A binder for this site on the Hpt protein from Hyphomicrobiaceae had to solve a problem of mixed chemistry. The target's helices presented aliphatic and aromatic side chains among charged and polar ones, so covering the greasy surface risked burying polar groups without partners. All structures and binding effects described here were computed, and none was measured.

Target sequence: MHRAPSSTIGPEAVPAFVEADAKLSDPVDFQHLRRYTFGDQALEKEILSLFLGQLPETIATLRSATSQKDWKVAAHTLKGSCRAVGAFRLGDIAQAAERLDFAAESEACADAILSIESGAAEAGAFIRDTYQIA

Starting minibinder, 84 residues: MTEEERIELGKKIISFMKKVFSDYGDEHKKFARELAEGEEDYKEILYDDPSVVLNILLEAAIRHGVPQELIDEFKELVADFVNN

In silico complex, binder last:
């Protein structure tokens, strides 16, 4: 049974997800993460806080890559962590980056870093707003 | 936290990692094998590049005082993934 967001009578009774708003447009699918955490919101917040804390380091690793191997490892690591927490939009961007030829496609690699930065900022804002993380 | 709550947290963390390995483990192993075609030992790639989630979950378990038996079970789960 689907329930519209207009059922928000009590200020403390905000549902963990709003089905009408949880389409592919969201940068993070918290329903995915919630299935893995069995609804333990403290565990969800811990996981998401640590994920957010590691994004700048992963992006820096991509920027400093000097080989195909360095590039693929960094992109693959980002993809894996994104999928595990439900950040599927950023995960798809990371998968596209992972497939690039570092030596032959340097302009596409530079574009992929910009896309990853934009996707990370989008996912970060969404996570911080939802879980009230600084 | 009560001891019961710590045990429950540890079991949730183990279940979380099992789902990550079930959903994405085969892709991760394929990645490690493909990358190692120019390298000698793909198991180091598997160990060094588990998703960030592996390190996050272990850190959370230790921080919250999950009993050592469950920490050991988590570590065995990771080792089984790497060696199979």
């Amino acid at each position: 049974m689907h329930r519209a967001p207009s059922s928000t009578i009590g200020p403390e009774a905000v549902p963990a997800f709003v089905e009408a708003d949880a389409k592919l447009s969201d940068p993070v699918d918290f329903q995915h993460l919630r299935r893995y955490t069995f609804g333990d919101q403290a565990l969800e917040k811990e996981i998401l806080s640590l994920f957010l804390g590691q994004l700048p380091e992963t992006i820096a690793t991509l920027r400093s890559a000097t080989s195909q191997k360095d590039w693929k490892v960094a992109a693959h690591t980002l993809k894996g962590s994104c999928r595990a927490v439900g950040a599927f939009r950023l995960g798809d961007i990371a998968q596209a980056a992972e497939r690039l030829d570092f030596a032959a496609e340097s302009e596409a690699c530079a574009d992929a870093i910009l896309s990853i930065e934009s996707g990370a900022a989008e996912a970060g804002a969404f996570i911080r707003d939802t879980y009230q993380i600084a | 936290m009560t001891e019961e709550e710590r045990i429950e947290l540890g079991k949730k963390i183990i279940s979380f990692m099992k789902k990550v390995f079930s959903d994405y483990g085969d892709e991760h192993k394929k990645f490690a094998r493909e990358l190692a075609e120019g390298e000698e030992d793909y198991k180091e790639i598997l160990y060094d590049d588990p998703s960030v989630v592996l390190n996050i979950l272990l850190e959370a378990a230790i921080r919250h005082g999950v009993p050592q038996e469950l920490i050991d079970e988590f570590k065995e789960l990771v080792a089984d993934f790497v060696n199979n």

A script chose the substitutions, all in the binder. Each step was made on, and compared with, the best sequence so far, called the working design.

## Step 1: Glu39Tyr + Asp49Lys

In binder helix 2, Glu39 had no consistent target partner, while Asp49 lay against target Thr77 and hydrogen-bonded to it. The pair was predicted to impair binding severely and was dropped. No reliable binding mode emerged. Reversing the charge at position 49 may have broken a useful polar contact, although Tyr39 could also have contributed.

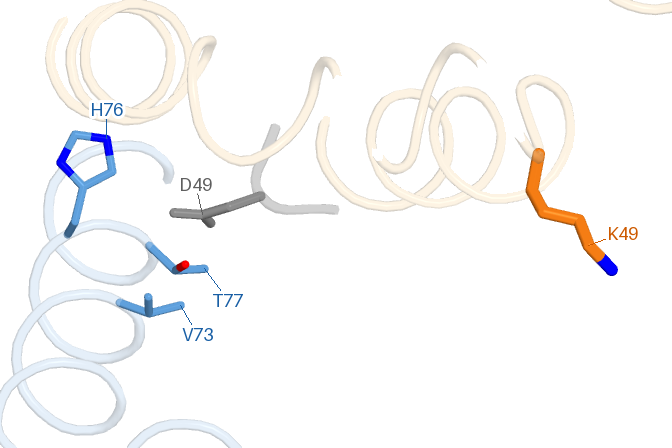
Asp49Lys overlaid on the earlier pose, with the old side chain gray, the new one orange, and target Val73, His76 and Thr77 blue. These views use one predicted model apiece and draw its polar contacts as dashes; the text follows the consensus of the predictions, so the two can differ.

## Step 2: Tyr24Phe

Tyr24, in binder helix 1, rested against target Arg83. Removing just its hydroxyl gave a design far inferior by the score, with an uncertain placement on the target. The hydroxyl may have suited these polar surroundings, but the original packing contact did not explain so large a loss.

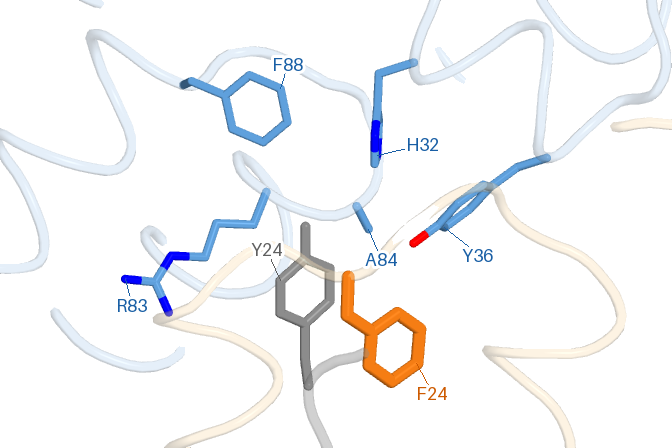
Tyr24Phe overlaid on the earlier pose, near target Tyr36, Arg83 and Ala84.

## Step 3: Glu27Asp

Binder Glu27 formed salt bridges from helix 1 to target Lys79 and Arg83. Shortening it was predicted to impair binding greatly, and the complex could not be modelled with confidence. Aspartate kept the charge but lacked a methylene, which suggested that the carboxylate needed glutamate's reach.

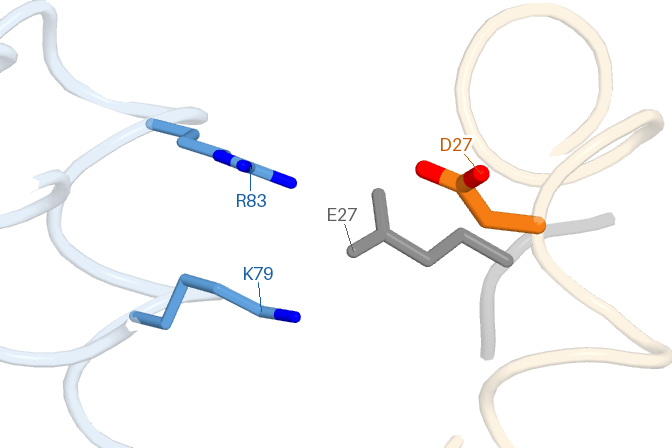
Glu27Asp superimposed on the earlier pose, with target Lys79 and Arg83.

## Step 4: His28Phe + Val52Lys

Binder His28 hydrogen-bonded to target His76, and binder Val52 sat against target Gln54 and Ser81. By the score, the variant was far inferior. Its contacts could not be assigned reliably. Either the loss of histidine's polar ring or the crowding of a long, charged lysine into a valine's space could have been responsible.

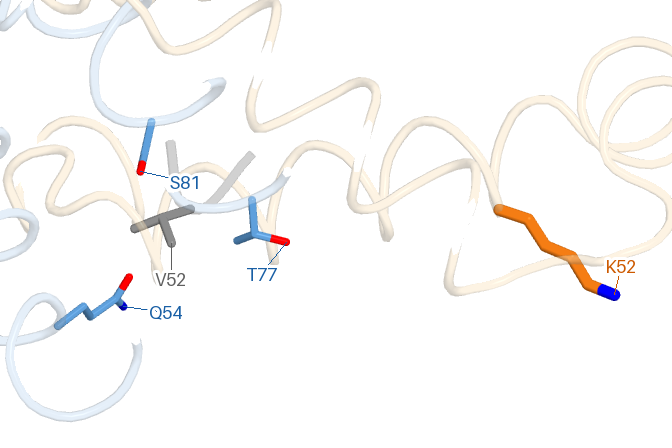
Val52Lys overlaid on the earlier pose, beside target Gln54, Thr77 and Ser81.

## Step 5: Asp23Gln + His64Tyr

Asp23 in binder helix 1 hydrogen-bonded to target Tyr36, whereas His64 in helix 2 only grazed target Glu46. Together the substitutions were predicted to impair binding sharply, leaving no trustworthy pose. A longer, neutral amide may have replaced the carboxylate poorly, but its effect was not separated from that of Tyr64.

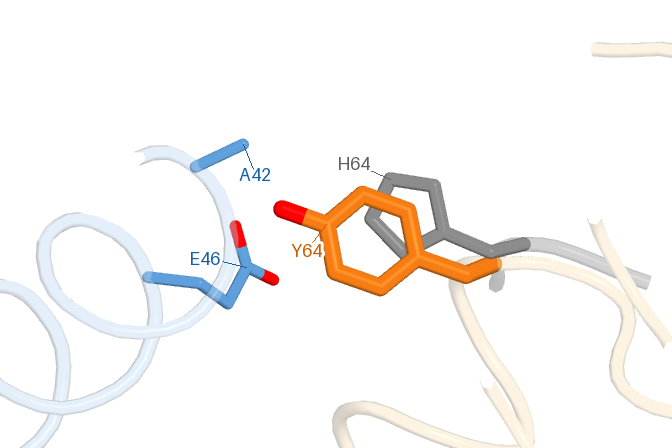
His64Tyr placed on the earlier pose, near target Ala42 and Glu46.

## Step 6: Phe31Asn + Val52Asn

The ring of binder Phe31 lay across target Lys72, Val73 and His76, and binder Val52 met target Gln54 and Ser81. This design was inferior by the score. Its placement was uncertain, though exchanging hydrophobic side chains for small amides plausibly cost packing at either position.

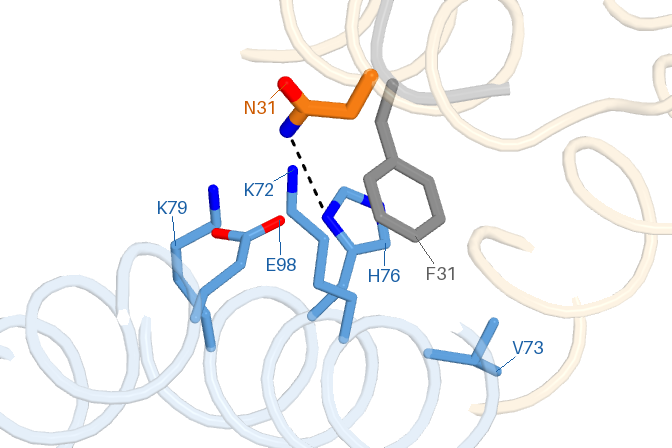
Phe31Asn with target Lys72, Val73, His76, Lys79 and Glu98.

## Step 7: Asp23Gly

This substitution removed the binder side chain that hydrogen-bonded to target Tyr36. It was predicted to impair binding heavily, so the starting sequence remained the working design. No dependable complex was obtained. Loss of the carboxylate would fit both this result and step 5, and glycine may also have destabilized helix 1.

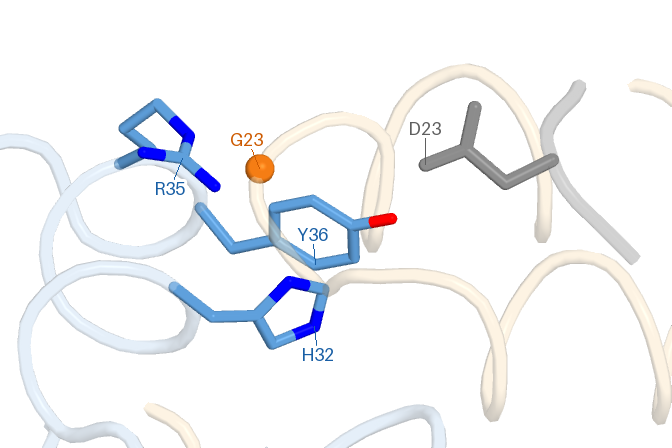
Asp23Gly overlaid on the earlier pose, with target His32, Arg35 and Tyr36.

## Step 8: Val20Phe + Leu35Gln

In binder helix 1, Val20 contacted target Tyr36 and Leu35 contacted target Lys69. The variant was far superior by the score and became the working design.

Phe20 reached target Ala84, while Gln35 only brushed target Lys69, Lys72 and Val73. Elsewhere, binder Lys12 and Ile56 gained packing against target Asp40 and Gln54, respectively. Binder His64 gained a hydrogen bond to target Glu46, and binder His28 lost its bond to target His76. The larger ring probably filled space over the small alanine, but neither substitution was tested alone.

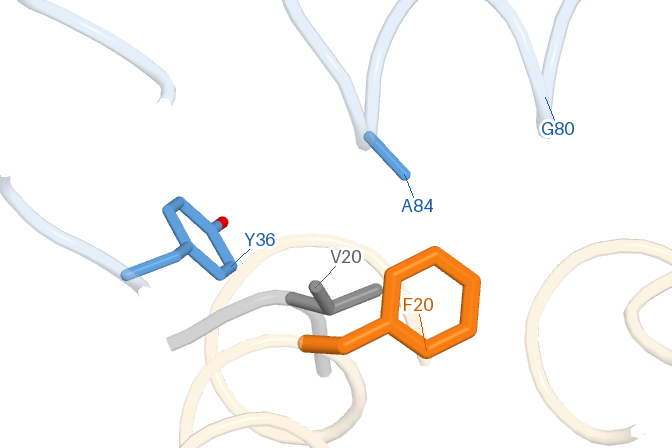
Val20Phe with target Tyr36, Gly80 and Ala84.

## Step 9: Phe31Ser + Asp49Tyr

Binder Phe31 still covered target Lys72, Val73 and His76, and binder Asp49 now hydrogen-bonded to target His76 and Thr77, including a backbone bond with the latter. Replacing both was predicted to impair binding greatly. Ser31 made only glancing contacts, and Tyr49 leaned on target His76 without the hydrogen bonds. Both lost ring packing and lost polar pairing were plausible causes.

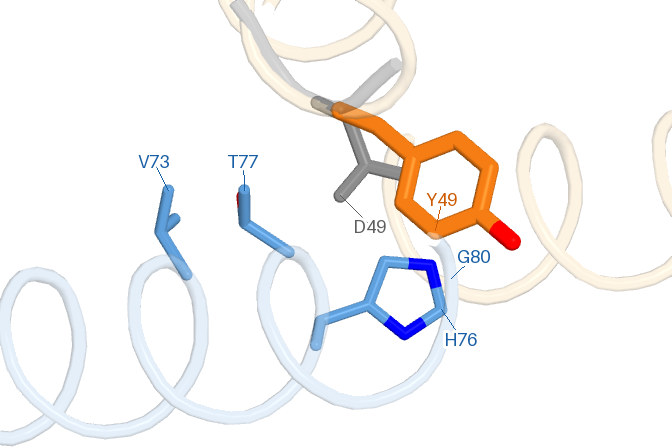
Asp49Tyr beside target Val73, His76, Thr77 and Gly80.

## Step 10: Ala60Ile

Ala60 in binder helix 2 scarcely reached target Glu46 and Leu50. Isoleucine was predicted to improve binding and was carried forward. It nestled against target Leu43, Glu46, Ile47 and Leu50, apparently filling a largely hydrophobic patch that a methyl group had left open. That seemed to outweigh losses at target Thr77, namely the backbone hydrogen bond with binder Asp49 and packing by binder Val52.

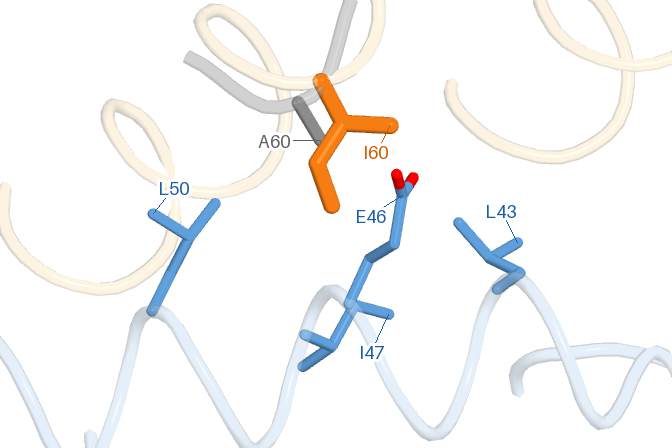
Ala60Ile among target Leu43, Glu46, Ile47 and Leu50.

## Step 11: Lys19Ile + Ile60Ala

Binder Lys19 lay against target Tyr36, and binder Ile60 occupied the patch around target Ile47 and Leu50. The result was far inferior by the score and was discarded.

Ile19 retained contact with target Tyr36, but Ala60 left the patch mostly uncovered. Binder Asp49 lost its hydrogen bond to target Thr77, while binder Phe20 gained packing with target Tyr36 and binder Asp23 a salt bridge to target Arg35. Undoing step 10 probably explained part of the decline, and the branched Ile19 may have added to it.

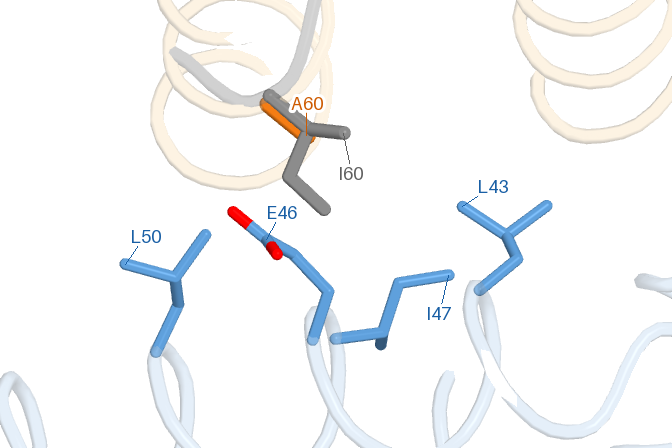
Ile60Ala with target Leu43, Glu46, Ile47 and Leu50.

## Step 12: Phe16His + Val52Gln

Phe16 in binder helix 1 sat among target Leu33, Tyr36, Thr37 and Ile47, while binder Val52 touched target Ser81. These substitutions were predicted to impair binding severely. His16 kept only target Tyr36, and Gln52 shifted to target Thr77. Binder Asp49 lost its hydrogen bond to that threonine, and binder Val53 lost contact with target Ser81. A smaller, polar ring likely suited the hydrophobic cluster poorly, though Gln52 may have disturbed its own neighbors too.

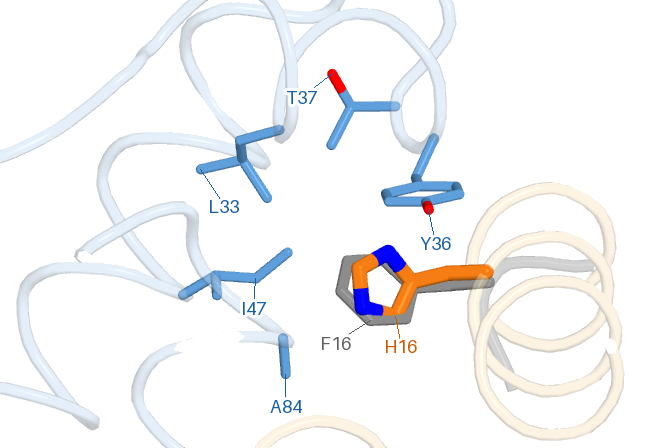
Phe16His among target Leu33, Tyr36, Thr37, Ile47 and Ala84.

## Step 13: Lys19Leu + Pro50Val

Binder Lys19 contacted target Tyr36, while Pro50 in binder helix 2 had no persistent target contact. The design was superior by the score, and both substitutions entered the working design.

Leu19 packed against target Tyr36 and Phe38 and made a backbone hydrogen bond with that tyrosine. Binder Phe16 exchanged target Leu33 for Ala84, binder Asp23 gained a salt bridge to target Arg35, and binder His28 settled against target His76. Leucine plausibly matched the aromatic surface better than lysine. Val50 still had no steady partner but could have helped through the helix's shape, so the credit remained unresolved.

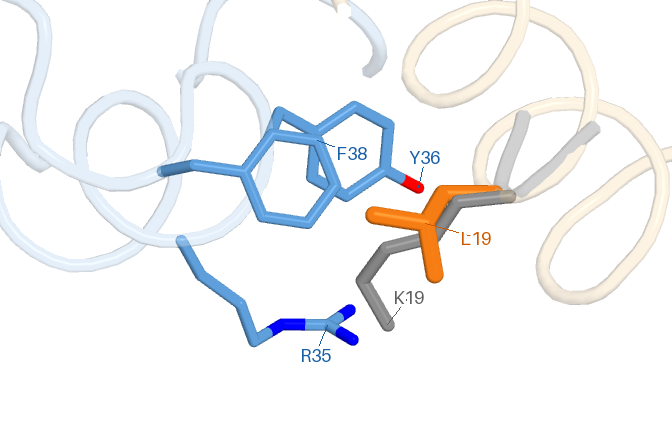
Lys19Leu beside target Arg35, Tyr36 and Phe38.

## Step 14: Leu19Met

Binder Leu19 lay against target Tyr36 and Phe38. With methionine, the design was essentially level by the score, and leucine was retained. Met19 reached the same rings without the backbone hydrogen bond, and binder Phe16 moved from target Ala84 back to Leu33. Covering those rings seemed to matter more than that particular bond.

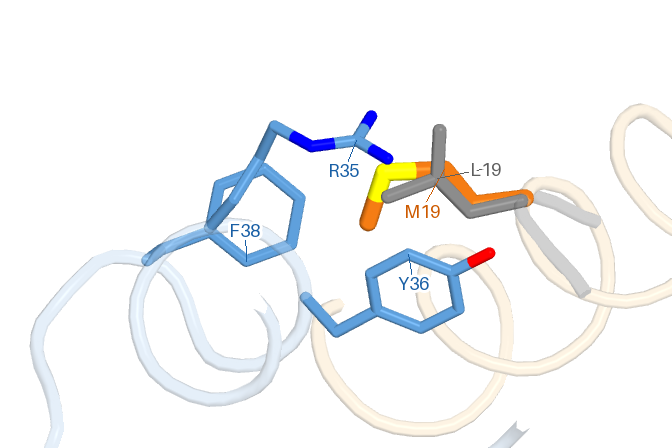
Leu19Met with target Arg35, Tyr36 and Phe38.

## Step 15: Phe16Arg + Phe31Tyr

Binder Phe16 contacted target Tyr36, Thr37, Ile47 and Ala84, and binder Phe31 spanned target Lys72, Val73 and His76. The pair proved far inferior by the score.

Arg16 kept only target Tyr36, and Tyr31 only target His76. Binder Leu9 and Lys12 lost packing against target Leu43 and Asp40, and binder Leu19 lost its backbone hydrogen bond, although binder Val52 gained target Thr77. A charge in the hydrophobic cluster may have loosened helix 1, with an unknown share due to the new hydroxyl at position 31.

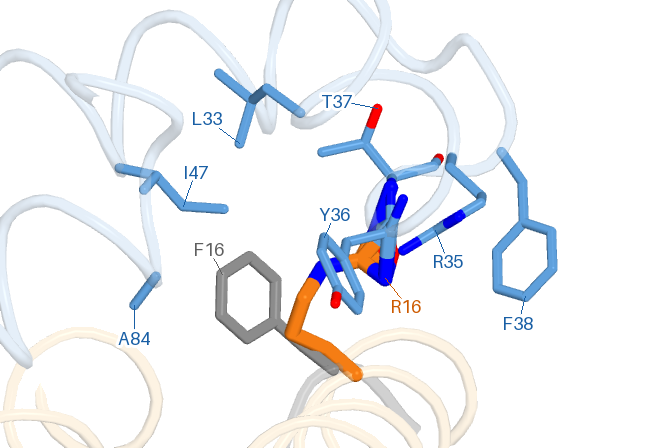
Phe16Arg near target Leu33, Tyr36, Thr37, Ile47 and Ala84.

## Step 16: Asp48Gln

Asp48 in binder helix 2 only skimmed target Thr77. Predicted binding was about unchanged, and the substitution was not kept. Gln48 rested against target Val73, but this apparently peripheral contact brought no clear benefit.

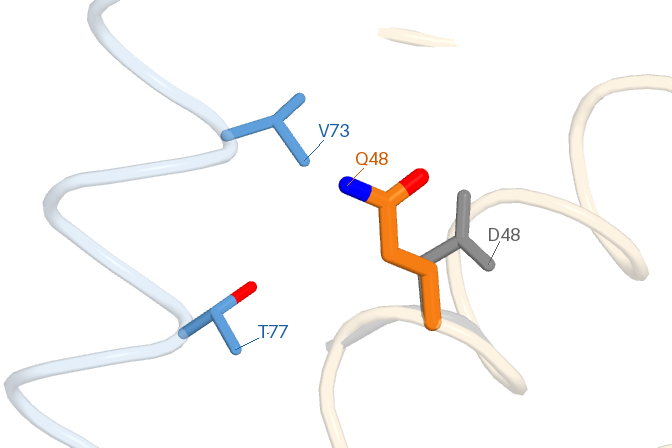
Asp48Gln with target Val73 and Thr77.

## What the predictions favored

The best design came from step 13. It carried Val20Phe + Leu35Gln + Ala60Ile + Lys19Leu + Pro50Val, was far superior to the start by the score, and had a confidently modelled interface.

Final sequence: MTEEERIELGKKIISFMKLFFSDYGDEHKKFAREQAEGEEDYKEILYDDVSVVLNILLEIAIRHGVPQELIDEFKELVADFVNN

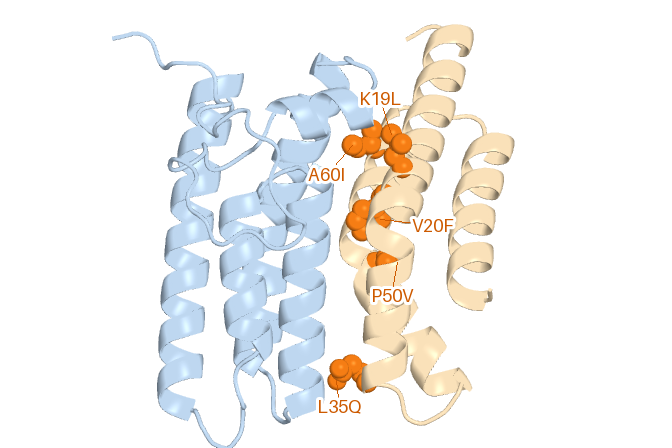
The final complex, with the target pale blue, the binder pale orange and side chains that differ from the start as orange spheres.

The predictions favored a broad hydrophobic face built from both binder helices. In helix 1, Phe16 lay by target Tyr36 and Ile47, Phe20 covered target Gly80 and Ala84, Phe31 spanned target Lys72, Val73 and His76, and leucine or methionine at 19 met target Tyr36 and Phe38. In helix 2, Val52 sat by target Ser81, while Ile56 and Ile60 covered target Ile47 and Leu50. Only Ile60 had its benefit shown in isolation.

Around that face, the predictions favored keeping specific polar binder residues: Asp23 for target Arg35 and Tyr36, Tyr24 for target Arg83, the full length of Glu27 for target Lys79, and Asp49 for target His76 and Thr77. The clearest changes to avoid were trimming the side chains at 23, 24 or 27. Replacing Asp49, or putting more polar residues at binder positions 16, 31 or 52, was also disfavored, though that evidence came only from paired substitutions.